# Fitting a nanobody to a bacterial GIY-YIG nuclease family protein

How do you cover oily side chains without stranding the polar groups between them? That is the problem at this site on a bacterial GIY-YIG nuclease family protein, where loops mix leucine, isoleucine and proline with serines and charged residues. All structures and changes in binding here come from computer prediction, and none has been measured.

Target sequence: MNIIFDEHEFSLPTRIAEWEPPKKPGLYVILKADLSSSPIPLKPIYFGQTRNFAERGFLKSHENYKYWVKEAGSEDSIFIAIYIMLGSIEEERKTMEDDLIAKYRPVCN

Starting nanobody: QVQLVESGGGLVQAGGSLRLSCAASGSTGTPIIMGWYRQAPGKQRELVAAISKDGSTRYADSVKGRFTLSRDNAKNTVYLQMNSLKPEDTAVYYCNVLEYMFYWGQGTQVTVSS

Predicted complex (target, then binder):
């Protein structure tokens, strides 16, 4: 069962602690457990973009990491899914990021 | 590496009861959410009930008041008490944990005859 945001198919969600970042550009969504969400009990709390998911300082050094932990309840309760955008430029990724933020109004953006 | 072992299914008359159990092994820590899904032939898998580590529960509308979900965090085991069973509850029931949400065991068949 894939996770879809605004008709874009994101990766299967993975706990951040167990996630292996690819050296690729794209969008990401941070998710928390949410019993009321269906069909999957996960709710988006933040959308972002990057030129390289594997760059130093990504995720745990992210300026919003503390807010993700607070919203999810613990570091172990934070999930990530990604949408790889090979060959994309920053403006393209920011446009999609802004559209997703506007549509889903995640609490940590 | 996670193993999900479902048990407790069987054949029962309408109005009867069954108790399903599922043990999750091979995972570290206490699962954030454990639950049951079901799939009838030719239909999509659907959520039946889910329970968080703190005991909060959610039920599909079709089973509310008839099914009760509980968990034993020390054993990483979840139990589904199914009362007032109906023919439309006939399905294969699958256990699931959030951390490995796309990993499925063999399931356990529940058949409710009228």
């Amino acid at each position: 069962m894939n996770i879809i945001f605004d008709e874009h198919e994101f990766s299967l969600p993975t706990r951040i602690a167990e996630w292996e970042p690819p050296k690729k550009p794209g969008l990401y969504v941070i998710l928390k457990a949410d019993l009321s969400s269906s069909p999957i009990p996960l709710k988006p709390i933040y959308f972002g973009q990057t030129r390289n998911f594997a760059e130093r300082g990504f995720l745990k050094s992210h300026e919003n990491y503390k807010y993700w932990v607070k919203e999810a309840g613990s570091e172990d309760s934070i999930f990530i899914a990604i949408y790889i955008m090979l060959g994309s430029i920053e403006e393209e990724r920011k446009t999609m990021e802004d559209d997703l933020i506007a549509k889903y109004r995640p609490v940590c953006n | 590496q996670v193993q999900l072992v479902e048990s407790g299914g069987g054949l029962v008359q309408a109005g009867g009861s069954l108790r399903l159990s599922c043990a999750a092994s091979g995972s570290t820590g206490t699962p954030i959410i454990m639950g049951w899904y079901r799939q009838a032939p030719g239909k999509q898998r659907e959520l039946v009930a889910a329970i968080s580590k703190d005991g909060s529960t959610r039920y599909a509308d079709s089973v509310k008041g008839r099914f009760t979900l509980s968990r034993d965090n020390a054993k990483n085991t979840v139990y589904l008490q199914m009362n007032s069973l109906k023919p439309e509850d006939t399905a294969v029931y699958y256990c699931n944990v959030l951390e490995y949400m796309f990993y499925w065991g063999q399931g356990t068949q529940v058949t409710v005859s009228s």

Residues are numbered sequentially along each chain, without an antibody numbering scheme. CDR1, CDR2 and CDR3 are the nanobody's binding loops.

## CDR1 and CDR2

Q: The binder's Ile32 in CDR1 rests on target Ser77 and Phe79, while its Ser52 in CDR2 grazes target Leu35. What do I32N and S52Y do together?

A: Predicted affinity falls sharply, so the starting nanobody stays. The variant cannot be placed reliably on the target. Asparagine may be too polar for Phe79, or tyrosine too bulky beside Leu35, but the effects cannot be separated.

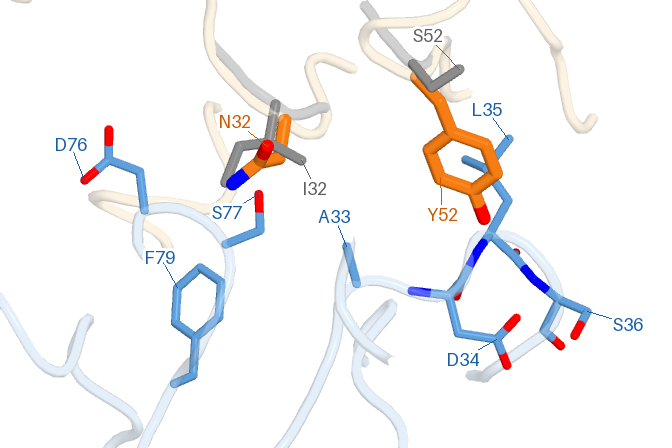
I32N and S52Y near target Leu35, Ser77 and Phe79, with the variant laid onto the earlier pose (old side chains gray, new ones orange, target residues blue). The close-ups each come from a single predicted structure, whose polar contacts are dashed; only those that persist from model to model count as bonds in the text.

## The CDR3 loop

Q: The binder's Tyr100 only brushes target Glu18. How does Y100E fare?

A: Predicted affinity rises, and Y100E is carried forward. Glu100 lies against target Arg15 and Glu18 and forms a backbone-to-backbone hydrogen bond with Arg15. A flexible, charged side chain probably suits these charged neighbours better than a ring. Contacts shift elsewhere too: the binder's framework Tyr37 now meets target Pro39 and hydrogen-bonds to the backbone of Ser37.

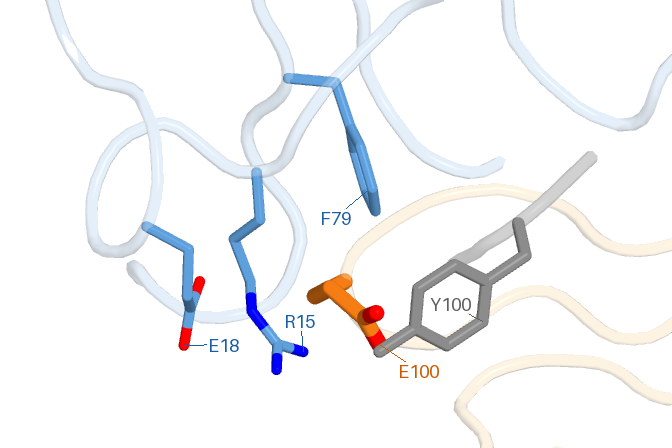
Y100E near target Arg15 and Glu18, with the old binder laid onto the new pose.

Q: The binder's Glu99 makes a backbone hydrogen bond to target Arg15, and its Phe102 contacts target Met1, Leu12, Pro13 and Ile40. What follows from E99L with F102W?

A: The pair brings a large predicted loss and is dropped. Leu99 keeps the hydrogen bond, but Trp102 trades the old partners for target Pro41 and Leu42. The larger ring may not fit the original spot, though removing a negative charge near Arg15 could also matter.

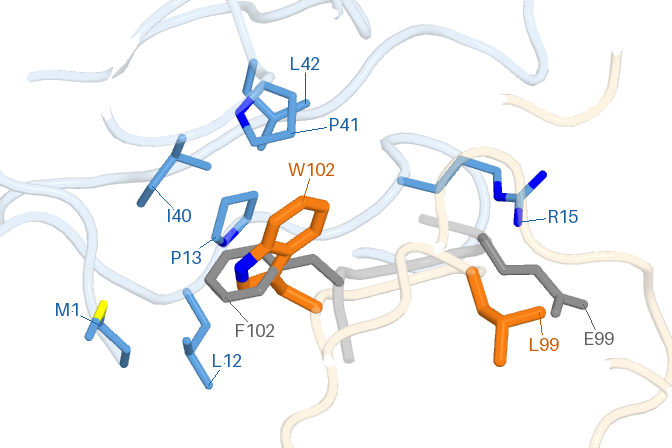
F102W and E99L with target Met1, Leu12, Pro13, Arg15, Ile40, Pro41 and Leu42.

Q: The binder's Glu100 lies along target Arg15 and Glu18. What happens with E100N?

A: Predicted affinity falls, and glutamate stays. Asn100 retains the backbone bond to Arg15 but no longer nestles against either residue. The shorter, neutral side chain seems to lack the reach or the charge for this spot.

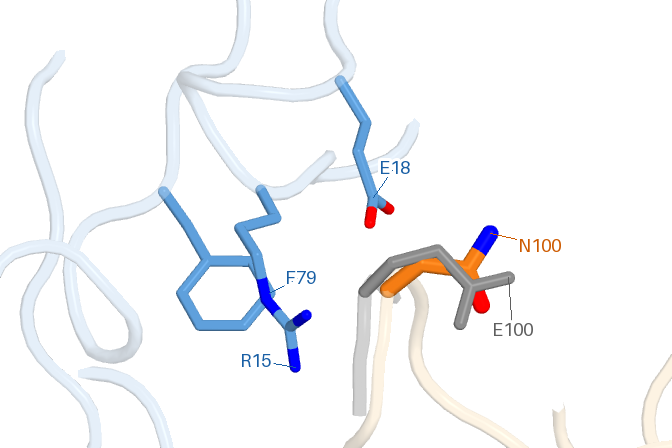
E100N near target Arg15 and Glu18.

Q: With the binder's Glu100 still beside target Arg15 and Glu18, and Phe102 against target Met1, Leu12, Pro13 and Ile40, what do E100K and F102M do?

A: They give a predicted gain, and both enter the best design so far. Lys100 keeps the backbone bond and the Glu18 contact, while Met102 settles on target Ile40 and Pro41. The binder's framework Leu47 also gains a backbone hydrogen bond to target Ser38. Lysine could complement Glu18, and methionine could mould to the loop, but this design alone credits neither.

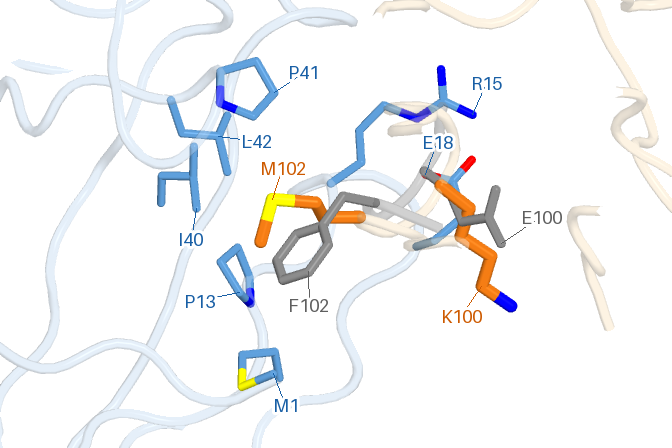
F102M and E100K with target Pro13, Arg15, Glu18, Ile40 and Pro41.

## Across CDR2 and CDR3

Q: The binder's Ile51 in CDR2 makes only glancing contact with target Leu35. What is the effect of I51L?

A: Predicted affinity is essentially unchanged, and Ile51 is retained. Leucine is just as distant from Leu35, so the swap probably changes little that the target can feel.

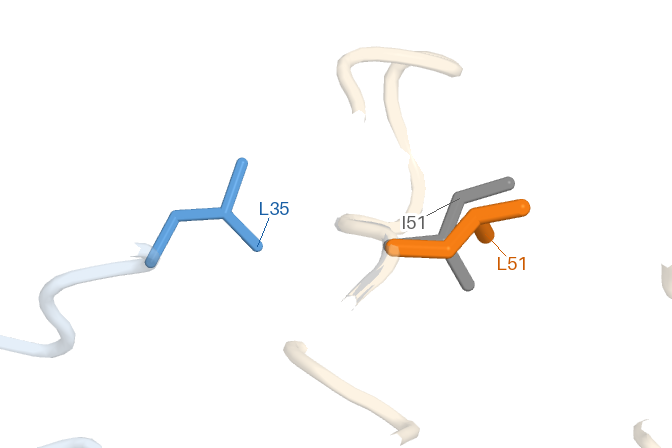
I51L near target Leu35.

Q: The binder's Lys100 touches target Glu18 and bonds to Arg15 through its backbone. How does K100L compare?

A: Predicted affinity falls steeply, so lysine remains. Leu100 preserves both interactions, which leaves the contacts unable to explain the result. One plausible cost is placing a purely oily side chain among charged groups.

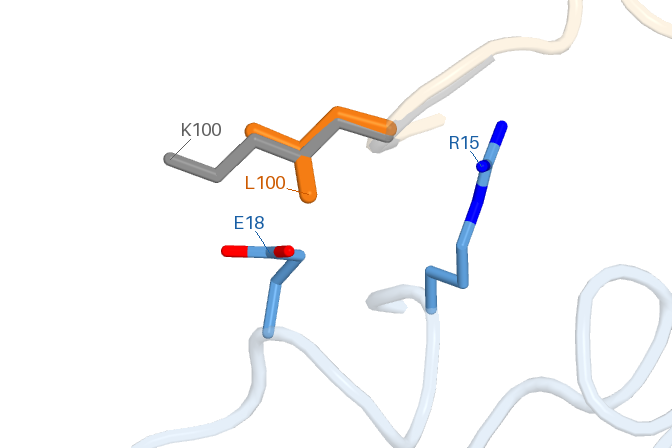
K100L beside target Arg15 and Glu18.

Q: The binder's Leu98 in CDR3 sits among target Ala33, Pro41, Leu42 and Phe79. What does L98Y do?

A: The result is a large predicted loss, and the edit is discarded. No dependable binding arrangement emerges. Tyrosine's ring and hydroxyl may be hard to accommodate in this nonpolar cluster.

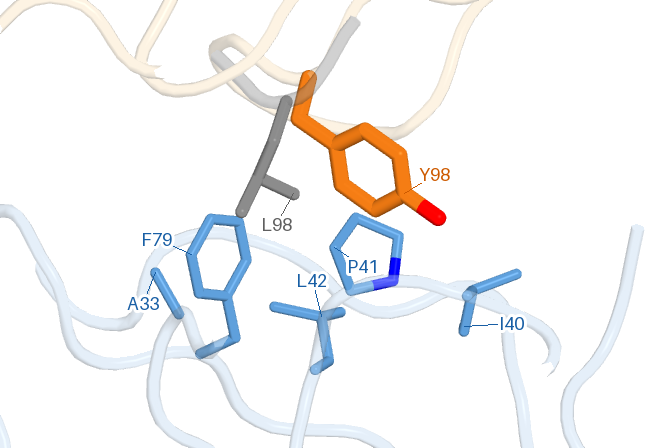
L98Y with target Ala33, Pro41, Leu42 and Phe79.

Q: The binder's Asn96 touches target Pro41, which Leu98 also contacts along with Ala33, Leu42 and Phe79. What comes of N96T with L98S?

A: Predicted affinity falls a long way, and neither edit is kept. The modelled placement is again uncertain. A small, polar serine would plausibly leave the cluster unfilled, although threonine may share the blame.

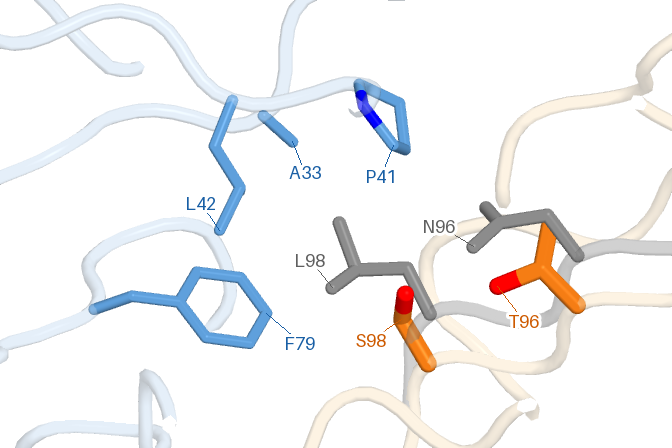
L98S and N96T with target Ala33, Pro41, Leu42 and Phe79.

Q: The binder's Ala50 and Ile51 both skim target Leu35. How do A50V and I51L fare together?

A: A large predicted loss rules the pair out. Val50 presses on Leu35 while Leu51 stays at the margin, and the binder's Tyr37 and Leu47 lose their hydrogen bonds to target Ser37 and Ser38. Since I51L alone made little difference, valine is the likely cause, perhaps by nudging that loop away.

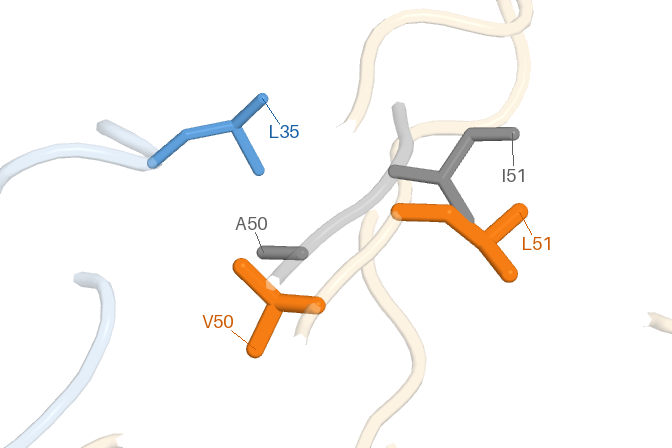
A50V and I51L near target Leu35.

Q: Return to the binder's Leu98, amid target Ala33, Pro41, Leu42 and Phe79. What happens with its isomer, in L98I?

A: Predicted affinity falls heavily, and leucine stays. Ile98 keeps the other partners but misses Ala33, and the binder's Ile33 loses touch with target Asp34. Size and oiliness are conserved, so the position of the branch appears to matter.

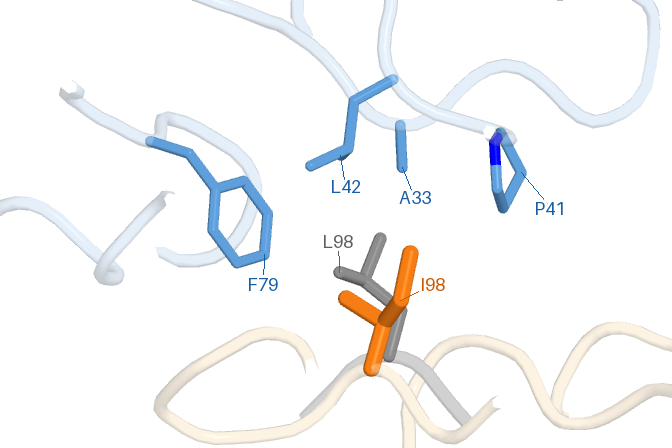
L98I with target Ala33, Pro41, Leu42 and Phe79.

Q: And what does L98F do at the same binder position, against target Ala33, Pro41, Leu42 and Phe79?

A: It too produces a large predicted loss and is set aside, with no trustworthy model of the complex. Phenylalanine lacks tyrosine's hydroxyl, so polarity alone cannot explain the losses here. Together, the variants suggest a space closely matched to leucine's shape.

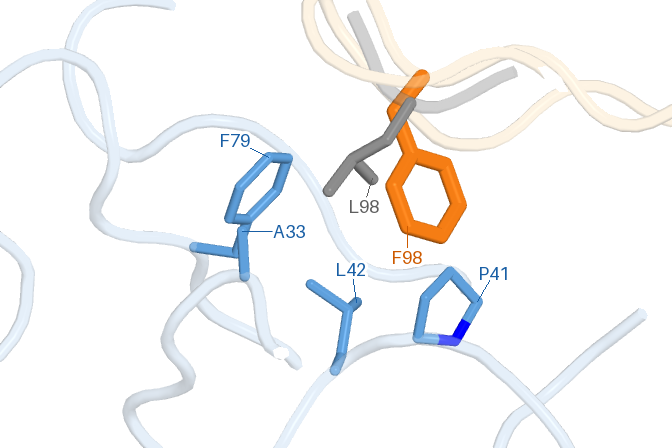
L98F with target Ala33, Pro41, Leu42 and Phe79.

## Around the binding loops

Q: The binder's Lys100 contacts target Glu18 and the backbone of Arg15. What does K100E do now that Met102 is present?

A: Predicted affinity rises, making this the best design so far. Glu100 keeps the backbone bond and again lies against both Arg15 and Glu18, perhaps helped by the arginine's positive charge. This design differs from the earlier Y100E design only by F102M, so the gain from the E100K and F102M pair can now be traced to methionine.

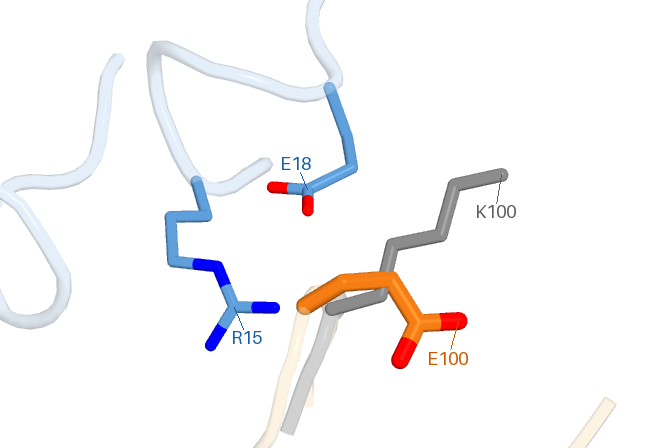
K100E beside target Arg15 and Glu18.

Q: The binder's Ile33 in CDR1 spans target Ala33, Asp34, Leu35 and Pro41. What is the outcome of I33T?

A: The predicted loss is large, so Ile33 remains. Thr33 reaches only Leu35. Being smaller and more polar, it probably leaves much of this mostly nonpolar patch uncovered.

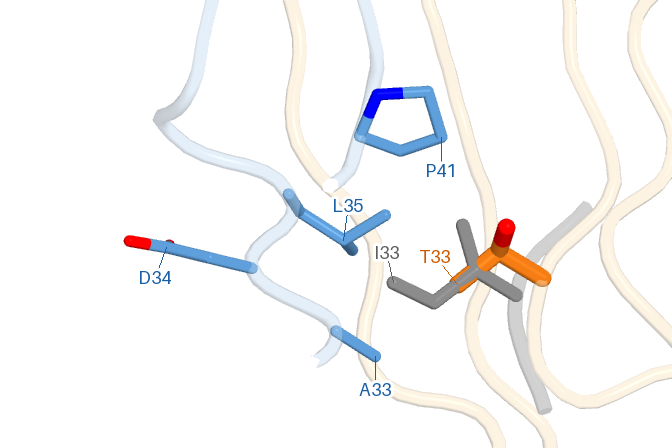
I33T with target Ala33, Asp34, Leu35 and Pro41.

Q: The binder's Asn96, at the base of CDR3, rests against target Pro41. How does N96F fare?

A: Predicted affinity falls markedly, and asparagine is kept. Phe96 still touches Pro41, but the binder's Leu47 loses target Ser36 and Ser38, and its Ile33 loses target Asp34. The ring may wedge the surfaces apart.

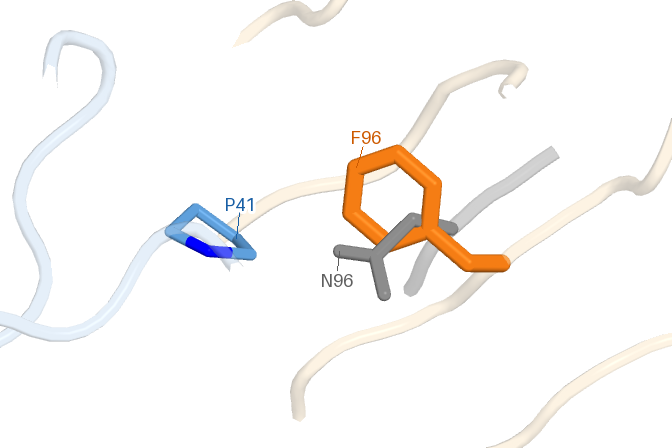
N96F beside target Pro41.

Q: The binder's Arg58 in CDR2 lies over target Leu35 and Ser36. What does R58H do?

A: It yields a predicted gain and is adopted. His58 has the same partners. Elsewhere, the binder's Met102 adds contacts with target Pro13 and Leu42, while its Tyr37 loses the hydrogen bond to target Ser37. A compact ring may sit more easily on the loop, but the local contacts give no clear reason.

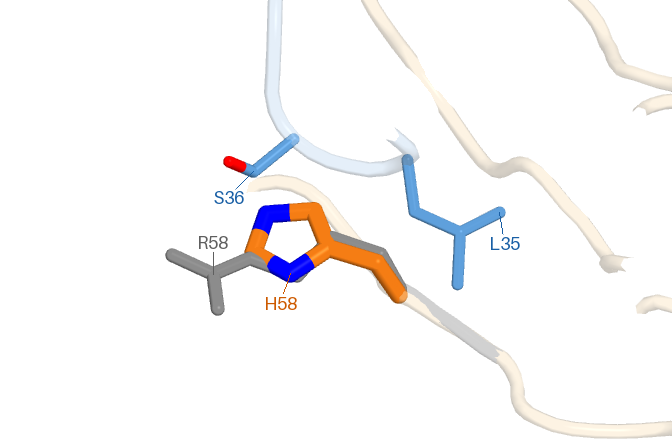
R58H beside target Leu35 and Ser36.

## The whole interface

The best design overall carries R58H, Y100E and F102M. Its predicted affinity is far higher than the starting nanobody's, and its interface is modelled with confidence.

Final nanobody: QVQLVESGGGLVQAGGSLRLSCAASGSTGTPIIMGWYRQAPGKQRELVAAISKDGSTHYADSVKGRFTLSRDNAKNTVYLQMNSLKPEDTAVYYCNVLEEMMYWGQGTQVTVSS

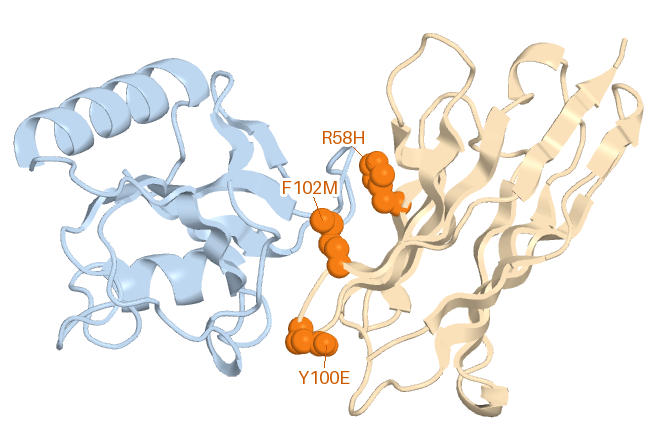
The final complex, with the target pale blue, the binder pale orange and side chains that differ from the start as orange spheres.

## What this target wants from a binder

The predictions favor a closely fitted nonpolar centre: binder Leu98 against target Ala33, Pro41, Leu42 and Phe79, and binder Ile33 across target Ala33 to Leu35 and Pro41. Flexible Met102 is preferred to phenylalanine along target Pro13 and Ile40 to Leu42.

Beside target Arg15 and Glu18, they favor a long, charged side chain at binder position 100, with glutamate ahead of lysine. Along the target loop from Leu35 to Ile40, they favor binder His58 and a small Ala50, with framework Tyr37 and Leu47 lying against the loop.

They argue against rings or isoleucine at binder position 98, threonine at 33, and tyrosine, asparagine or leucine at 100. Extra bulk at 50 or 96 is also best avoided, since it appears to cost contacts elsewhere on the interface.